The surface covered by this antibody Fv lay on a DUF4222 domain-containing protein from Xanthomonadaceae. It comprised several strands, their flanking loops and a helix, with basic side chains bordering a small nonpolar patch.

Target sequence: MSESDIQPGWIYRTSNNQERLVLGWDRDGRVVYTSKGRDDATPFQNCHVRITGKKFAQRAIGKVRFIEDLKPYIIANKATTVVRR

Starting binder: VH: QVQLVQSGAEVKKPGASVKVSCKASGYTLTHFYMHWVRQAPGQGLEWMGRIKPKDGDTKYAPRLQDRVTMTRDTSTSTVYMELSSLRSEDTAVYYCARMSGEIPLAYWGQGTTVTVSS VL: DVVMTQSPLSLPVTLGQPASISCKSSQSLLDSGGDNYLHWFQQRPGQSPRRLIYKVDELFSGVPDRFSGSGSGTDFTLKISRVEAEDVGVYYCMQSYQGPYTFGQGTRLEIK

Backbone model:
Amino acid sequence: MSESDIQPGWIYRTSNNQERLVLGWDRDGRVVYTSKGRDDATPFQNCHVRITGKKFAQRAIGKVRFIEDLKPYIIANKATTVVRR
Amino acid sequence: QVQLVQSGAEVKKPGASVKVSCKASGYTLTHFYMHWVRQAPGQGLEWMGRIKPKDGDTKYAPRLQDRVTMTRDTSTSTVYMELSSLRSEDTAVYYCARMSGEIPLAYWGQGTTVTVSS
Amino acid sequence: DVVMTQSPLSLPVTLGQPASISCKSSQSLLDSGGDNYLHWFQQRPGQSPRRLIYKVDELFSGVPDRFSGSGSGTDFTLKISRVEAEDVGVYYCMQSYQGPYTFGQGTRLEIK
Repeated sequence: MSESDIQPGWIYRTSNNQERLVLGWDRDGRVVYTSKGRDDATPFQNCHVRITGKKFAQRAIGKVRFIEDLKPYIIANKATTVVRR
Repeated sequence: QVQLVQSGAEVKKPGASVKVSCKASGYTLTHFYMHWVRQAPGQGLEWMGRIKPKDGDTKYAPRLQDRVTMTRDTSTSTVYMELSSLRSEDTAVYYCARMSGEIPLAYWGQGTTVTVSS
Repeated sequence: DVVMTQSPLSLPVTLGQPASISCKSSQSLLDSGGDNYLHWFQQRPGQSPRRLIYKVDELFSGVPDRFSGSGSGTDFTLKISRVEAEDVGVYYCMQSYQGPYTFGQGTRLEIK
């Protein structure tokens, strides 16, 4: 996918069958996401990671679903400083 | 806030066993894998194995497989690591460390010092 | 077992100067999906290890932007653009490509 296609609130699937929920961007323009593995009901919580938009787009192979209310996930992953575009 | 609080220091003789606990708070224990890593004095880190708390499934480092047992108690949000037939080279700080999704060892306990001496 | 080799083992650095740590694996950590299963941890004096970098170059929450990672296959690098006093400690690379997970021997970063 293209970097310009990355949207906060979407869960993306990776080529390694990870699910990544995009929370927004950091001040340097990196994508901020939280993830869960393929093998459980692991919630999107407690941790976020910052990745270049280029790398994120290279790993994403499709959209899973959209999270209508992203605010609880931002709080649960301590990502309250993200910027949304 | 995620916390992993481990049991206190232990002094053991060679041939004994030790059981270290790791109590999890700030999340549901069964949602994430728990790993154990040890560090001998002045040395680096050695992965010992991991447990899936949901069903108790384990994988152990081959060097320790015959001596290590990992268990959990979901009602107390606690995992355990037991090492038997202790040797002086088992003297180390033992850490529990949690996955976060597929992100390895994202949270660490404070460590438990185990000393094995005659 | 995959052997992880770090260099240097001791790294004295002047405050404000860059630091670079090498990590080499005995086999490729690159999977068919394009991911390298190489991670970095920091252990400050008297503390537990903490997560620093995931899959080569993805920064954990709370990690300052002066930390960066690069590499692929068998050769990886951790860089600190400007060393601060709080960066003192031991840095470990770790592979999670195959079991057992294995660590490099550690690089001790000190202020000279």

Binder residues carry H: or L: for the heavy or light chain, target residues have no prefix, and numbering is sequential along each chain. At the start, CDR-L2 ran beside the target strand from His48 to Ile51, CDR-L1 reached Asn16 and Arg59, and the heavy chain covered the loop from Asp39 to Cys47. Each trial compared a variant with the incumbent, the best design so far. All structures and changes in binding were computed, not measured.

In the first trial, H:p.Met99Asp + L:p.Ser61Tyr + L:p.Gly99Asp left the antibody a stronger predicted binder. In CDR-L2, L:Ser61 had rested against His48 and shared a backbone hydrogen bond with it. Tyrosine kept both contacts, extended its ring to Cys47 and Lys78, and hydrogen-bonded to Lys78. Neither position 99 had made steady contact, and afterwards only H:Asp99 grazed the target, at Arg38. Nearby, H:Glu102 gained bonds to Arg20 and Ser35. All three swaps were carried forward.

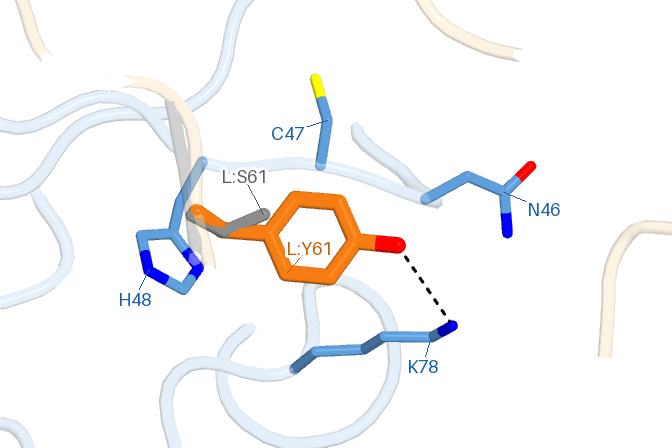
L:p.Ser61Tyr is shown with the old side chain gray, the new one orange, and target residues Asn46, Cys47, His48 and Lys78 blue. The close-ups each come from a single predicted structure, whose polar contacts are dashed; the text goes by what most predictions agree on, which may be fewer bonds.

The predicted binding call for L:p.Tyr61Ser was a large loss. Serine held on to His48 but gave up Cys47 and Lys78, and neighboring CDR-L2 residues lost contacts with the target's Lys55. This reversal isolated the tyrosine's value in that incumbent, where its ring probably steadied the loop.

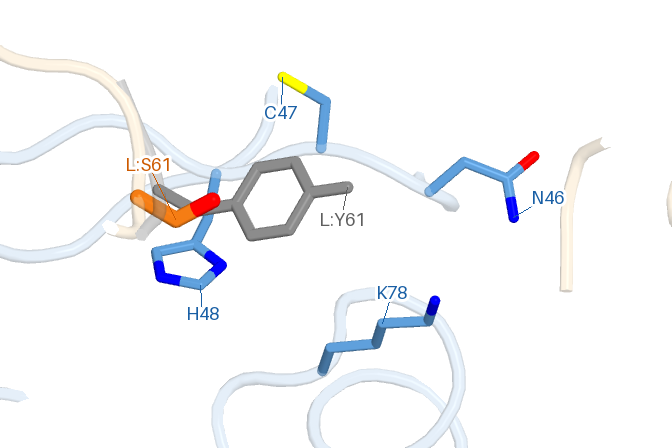
L:p.Tyr61Ser is shown beside target residues Cys47, His48 and Lys78.

With H:p.His31Ile + H:p.Glu102Phe + L:p.Glu58Ser, the modelled interface was likely far worse than the incumbent's. H:His31 had lain against Thr42 and Pro43, while H:Glu102 had formed a salt bridge with Arg20 and L:Glu58 another with Lys55. The variant could not be placed reliably. Removing two acids from a basic surface was a plausible cause, though no swap was isolated.

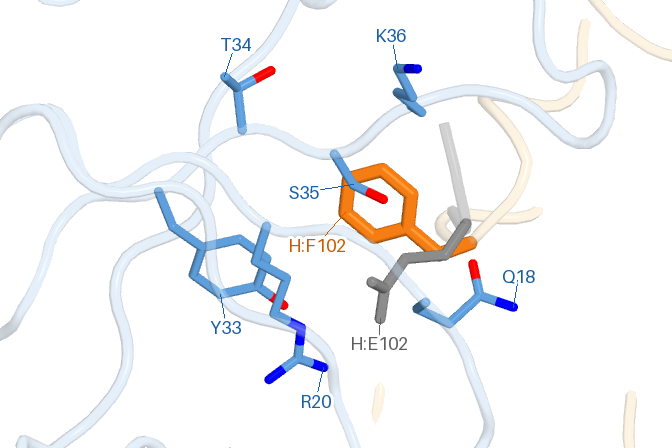
H:p.Glu102Phe is laid onto the earlier design's pose, near target residues Gln18, Arg20 and Ser35.

Computed against the incumbent, H:p.His31Val + H:p.Tyr33Met + L:p.Tyr54Arg was strongly negative for binding. In CDR-H1, H:His31 had met Thr42 and Pro43, and H:Tyr33 had leaned on Arg38. The framework residue L:Tyr54 had only brushed Arg20, Tyr33 and Val49. An arginine there might have been repelled by Arg20, but no dependable structure emerged to show it.

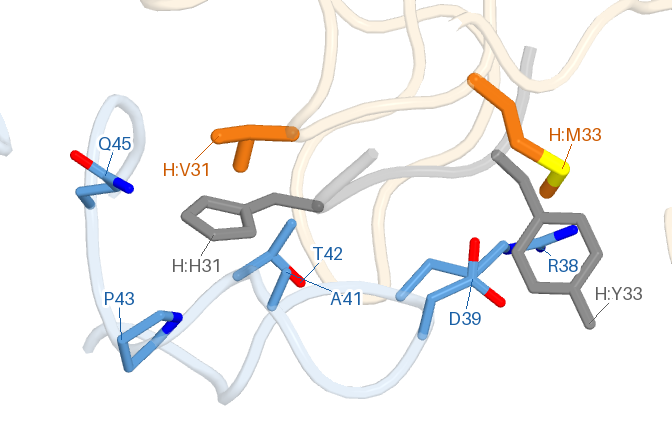
H:p.His31Val + H:p.Tyr33Met is shown with target residues Arg38, Asp39, Thr42 and Pro43.

L:p.Tyr61His left the antibody a weaker binder in the prediction. Histidine preserved the packing against Cys47 and His48 and added a hydrogen bond to the His48 backbone, but no longer reached Lys78. The smaller ring seemed to do part of the tyrosine's work, consistent with a milder loss than serine had caused.

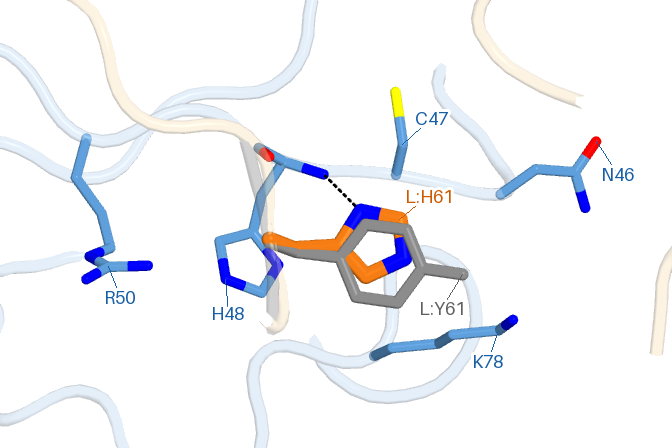
L:p.Tyr61His appears among target residues Cys47, His48, Arg50 and Lys78.

For H:p.Ser100Met + L:p.Asp35His + L:p.Tyr61Asn, the computed call was a large loss of binding. H:Ser100 and L:Tyr61 had both touched Cys47, and L:Asp35 in CDR-L1 had paired with Arg59. With no trustworthy model of the complex, disturbed packing around Cys47 and a missing salt bridge remained only possible explanations.

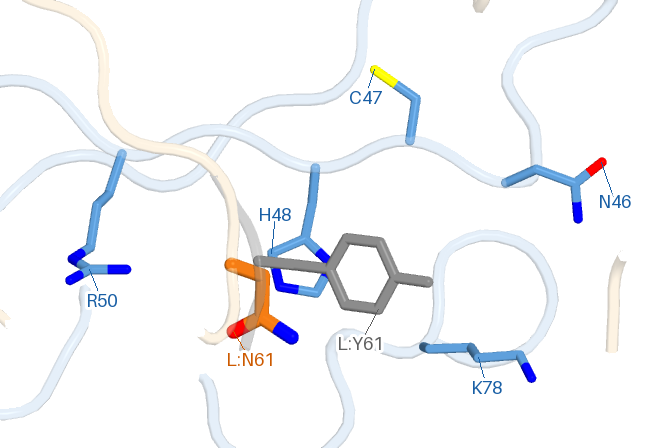
L:p.Tyr61Asn is drawn with target residues Cys47, His48 and Lys78.

The predicted interface for L:p.Asp57Pro was likely much poorer than that of the incumbent. The aspartate in CDR-L2 had formed a salt bridge with Lys55 on the target helix, and the variant found no convincing placement. Proline removes the charge and also restricts the backbone, so either effect could have been responsible.

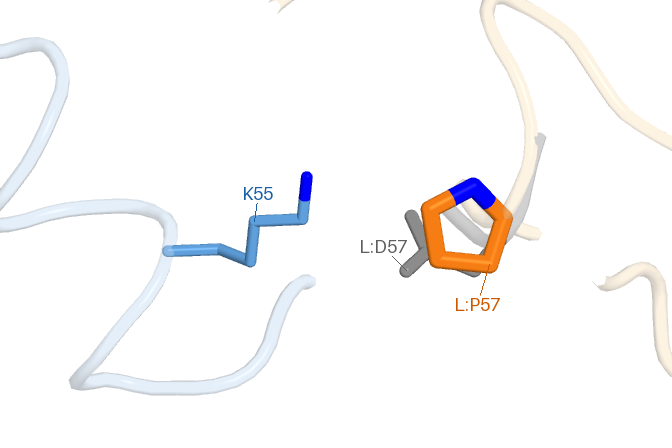
L:p.Asp57Pro is shown opposite the target's Lys55.

Set against the incumbent, H:p.Tyr107Leu + L:p.Asp57Gln was computed to be strongly negative for binding. H:Tyr107 in CDR-H3 had covered Asn46 and hydrogen-bonded to its backbone, whereas leucine, with no hydroxyl, scarcely reached it. Neutral L:Gln57 replaced the Lys55 salt bridge with glancing contacts. A new bridge from L:Glu58 to Arg20 apparently did not make up the difference.

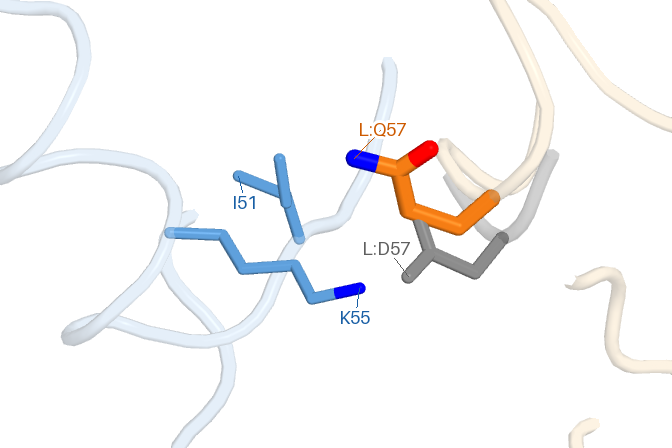
L:p.Asp57Gln is shown beside target residues Ile51 and Lys55.

H:p.Phe32Tyr + L:p.Asp35Phe + L:p.Tyr61Ser made the antibody a much weaker predicted binder. H:Tyr32 kept the phenylalanine's contact with Gly37 but lost Thr42 and Gln45. L:Phe35 lay against Thr14, Asn16 and Arg59 without the former salt bridge, and L:Ser61 again relinquished Cys47 and Lys78. The serine had been costly alone, so the share of the other swaps was uncertain.

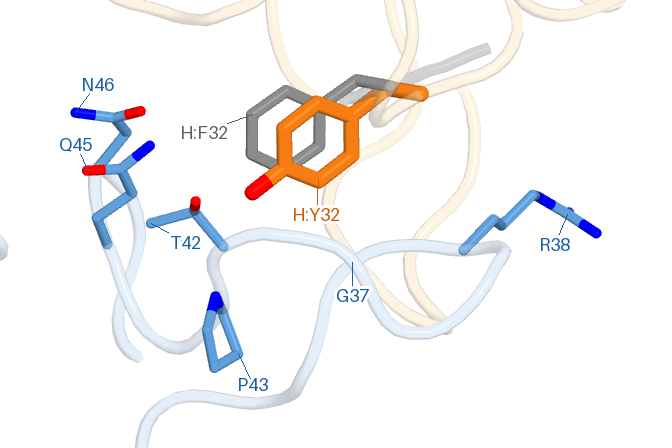
H:p.Phe32Tyr appears with target residues Gly37, Thr42, Pro43 and Gln45.

The modelled binding call for L:p.Glu58Pro + L:p.Phe60Lys was a heavy loss. L:Glu58 had bonded to Tyr33 and Lys55 and rested on Val49 and Ile51, of which proline retained only Ile51. L:Phe60 had met Cys47 and made a backbone hydrogen bond to Arg50, while lysine merely skimmed Arg50. Between them, L:Leu59 lost its backbone bond to Arg50, suggesting that the pairing with the target strand had loosened.

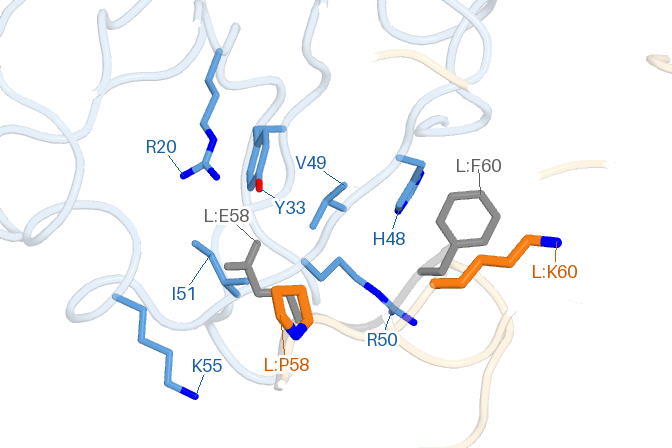
L:p.Glu58Pro + L:p.Phe60Lys is drawn with target residues Tyr33, Val49, Arg50, Ile51 and Lys55.

With L:p.Phe60Trp, the computed interface was likely better than the incumbent's. Tryptophan kept the Cys47 contact and the backbone bond to Arg50, and also spread over His48 and Val49. Its larger ring probably covered this largely nonpolar patch more fully. Meanwhile L:Tyr61 ceased to touch Cys47, L:Glu58 left Val49, and H:Ser100 gained a hydrogen bond to the Asn46 backbone. The swap was kept.

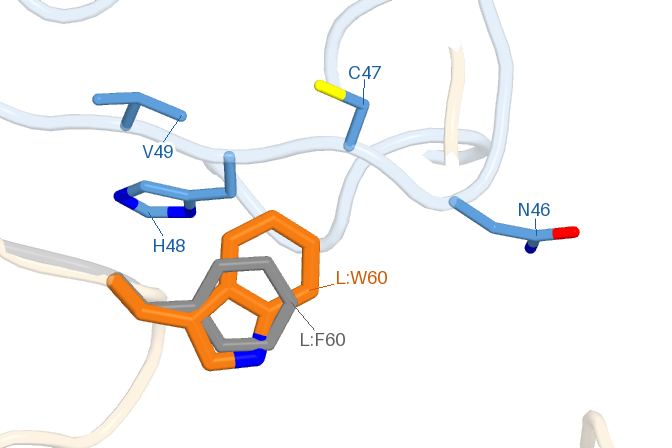
L:p.Phe60Trp is shown with target residues Asn46, Cys47, His48 and Val49.

Compared with this new incumbent, H:p.Ile103Leu was strongly negative for predicted binding. The isoleucine in CDR-H3 had sat against Val49, and leucine touched both Val49 and Cys47. The contacts did not explain the loss, although the different branching may have mattered to the loop's shape.

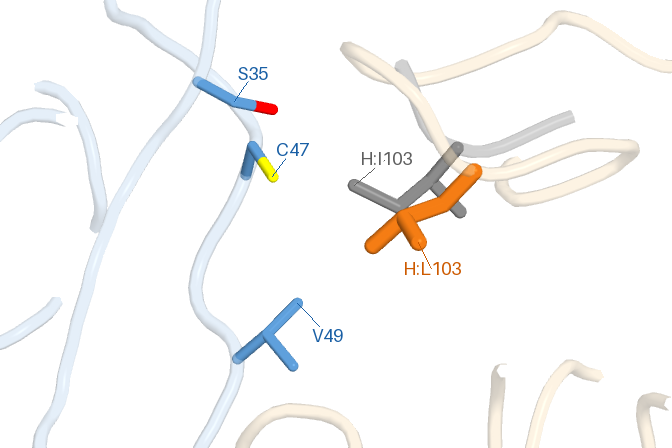
H:p.Ile103Leu appears beside target residues Ser35, Cys47 and Val49.

H:p.Tyr33Pro + H:p.Arg98Ser yielded a binder expected to be stronger. H:Tyr33 by then had no steady contact, and proline made none either. H:Arg98, at the base of CDR-H3, had touched and hydrogen-bonded to Asn46. Serine did neither, but the backbone of H:Gly26 took up a bond to that residue. The heavy-chain loops may have settled more favorably, though the contacts gave no clear reason and neither swap could be credited alone. Both passed into the incumbent.

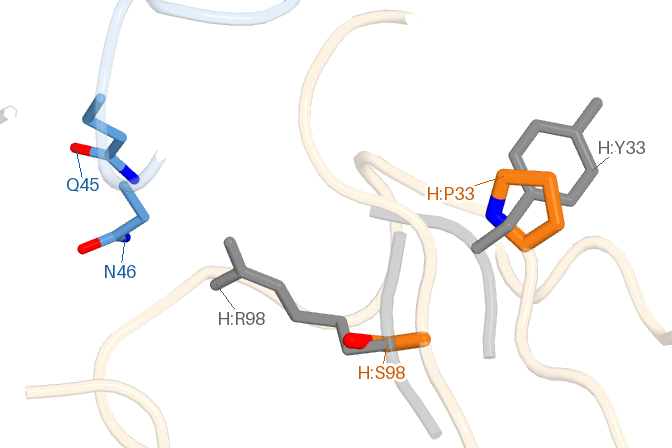
H:p.Tyr33Pro + H:p.Arg98Ser is shown with target residues Gln45 and Asn46.

For H:p.Gly101Leu + H:p.Glu102Phe, the predicted call was a large loss of binding. H:Gly101 had lightly touched the stretch from Ser35 to Gly37, and H:Glu102 had engaged Gln18, Arg20 and Ser35. No reliable binding arrangement was found. Two bulky nonpolar side chains presumably suited this close, polar site poorly.

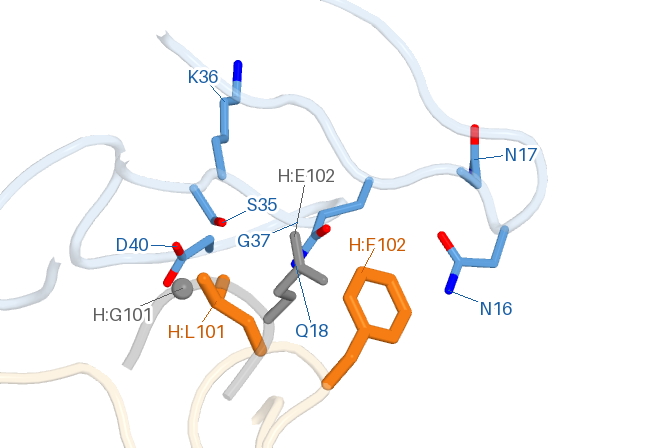
H:p.Gly101Leu + H:p.Glu102Phe is drawn near target residues Gln18, Ser35, Lys36 and Gly37.

The modelled interface for H:p.His31Tyr + L:p.Tyr61Ser was likely about equal to that of the incumbent, which stayed in place. H:Tyr31 lay on Thr42 and Pro43 as histidine had, while L:Ser61 lost Lys78 but added a hydrogen bond to His48. Serine may have cost less now that L:Trp60 covered Cys47 and L:Tyr61 no longer did, or H:Tyr31 may have offset a loss. The trial could not separate these readings.

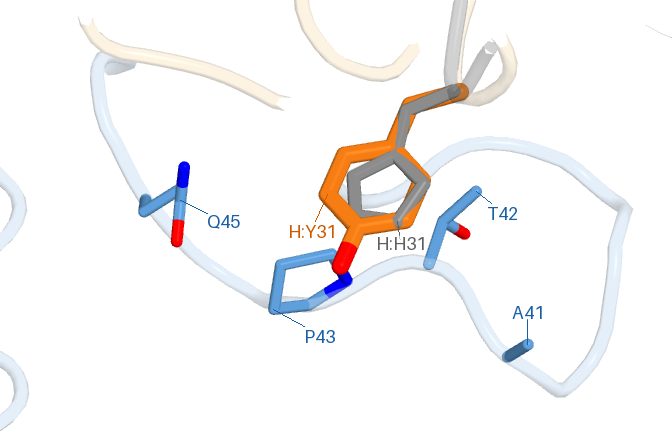
H:p.His31Tyr appears with target residues Ala41, Thr42, Pro43 and Gln45.

Computed against the incumbent, H:p.Tyr107Thr + L:p.Lys55Tyr + L:p.Glu58Ile was sharply negative for binding. L:Lys55 had sat near the like charge of Arg20, so replacing it might have eased a repulsion. However, L:Glu58 had bridged to the target's Arg20 and Lys55 and bonded to Tyr33, and H:Tyr107 had held Asn46. Losing those side chains probably outweighed any relief, although the variant's position was too uncertain to inspect.

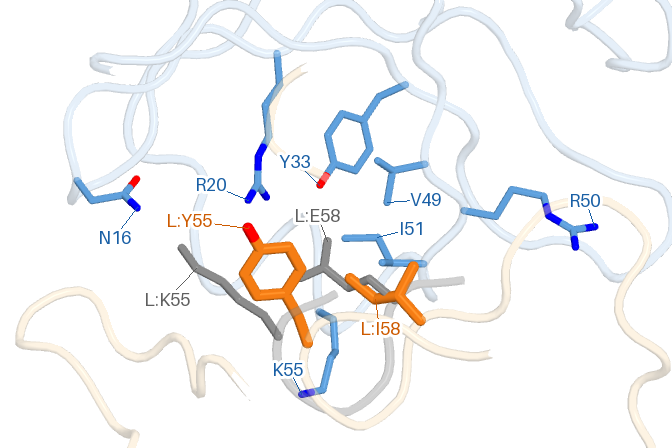
L:p.Lys55Tyr + L:p.Glu58Ile is shown with target residues Arg20, Tyr33, Ile51 and Lys55.

H:p.Glu102Asp + L:p.Leu59Gln + L:p.Tyr61Ser left the antibody a weaker predicted binder. H:Asp102 kept the charge and the Gln18 contact but lost Arg20 and Ser35. L:Gln59 preserved the leucine's contacts with Arg50 and added a hydrogen bond, and L:Ser61 again exchanged Lys78 for a further bond to His48. The shorter reach of aspartate was a plausible cause, though it was not tested alone.

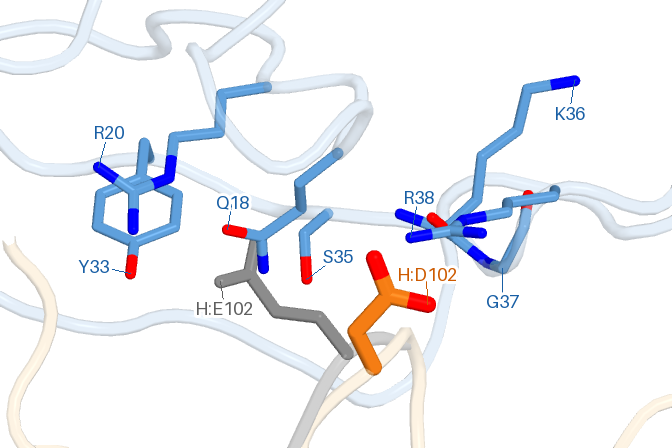
H:p.Glu102Asp is drawn beside target residues Gln18, Arg20 and Ser35.

The best design overall carried H:p.Tyr33Pro + H:p.Arg98Ser + H:p.Met99Asp + L:p.Phe60Trp + L:p.Ser61Tyr + L:p.Gly99Asp. It was predicted to bind far better than the start, with a confidently modelled interface.

Final binder: VH: QVQLVQSGAEVKKPGASVKVSCKASGYTLTHFPMHWVRQAPGQGLEWMGRIKPKDGDTKYAPRLQDRVTMTRDTSTSTVYMELSSLRSEDTAVYYCASDSGEIPLAYWGQGTTVTVSS VL: DVVMTQSPLSLPVTLGQPASISCKSSQSLLDSGGDNYLHWFQQRPGQSPRRLIYKVDELWYGVPDRFSGSGSGTDFTLKISRVEAEDVGVYYCMQSYQDPYTFGQGTRLEIK

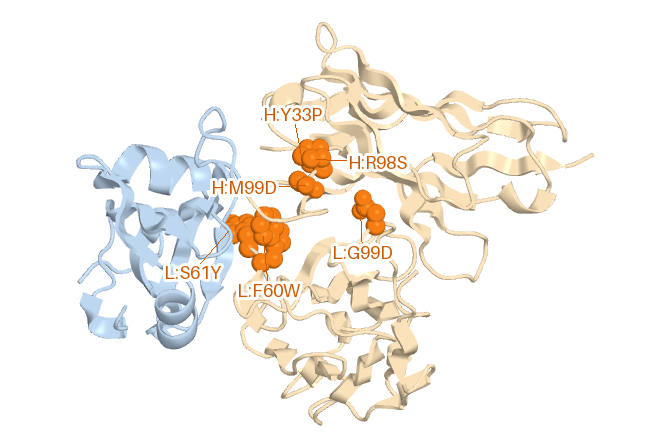
The whole final complex is shown with the target pale blue, the binder pale orange, and side chains that differ from the start as orange spheres.

The predictions favored a binder whose CDR-L2 paired backbone to backbone with His48 and Arg50, through positions L:61 and L:59, and laid large aromatic side chains along that strand. Tryptophan at L:60, over Cys47 and Val49, had direct support from a single swap. So did tyrosine at L:61, reaching Lys78, although serine was tolerated there in one later combination.

Around this center, the favored designs met basic residues with acids: L:Asp57 and L:Glu58 at Lys55, L:Asp35 at Arg59, and the full length of H:Glu102 at Arg20. They also retained H:Tyr107 against Asn46. Most of these preferences rested on combined swaps and were less certain individually than the preference for isoleucine over leucine at H:103. Proline at H:33 and serine at H:98 were favored as a pair, without steady contacts of their own. The predictions argued against proline in the contacting part of CDR-L2, against neutralizing the interface acids or adding positive charge near the target's arginines, and against bulky nonpolar residues at H:101 and H:102.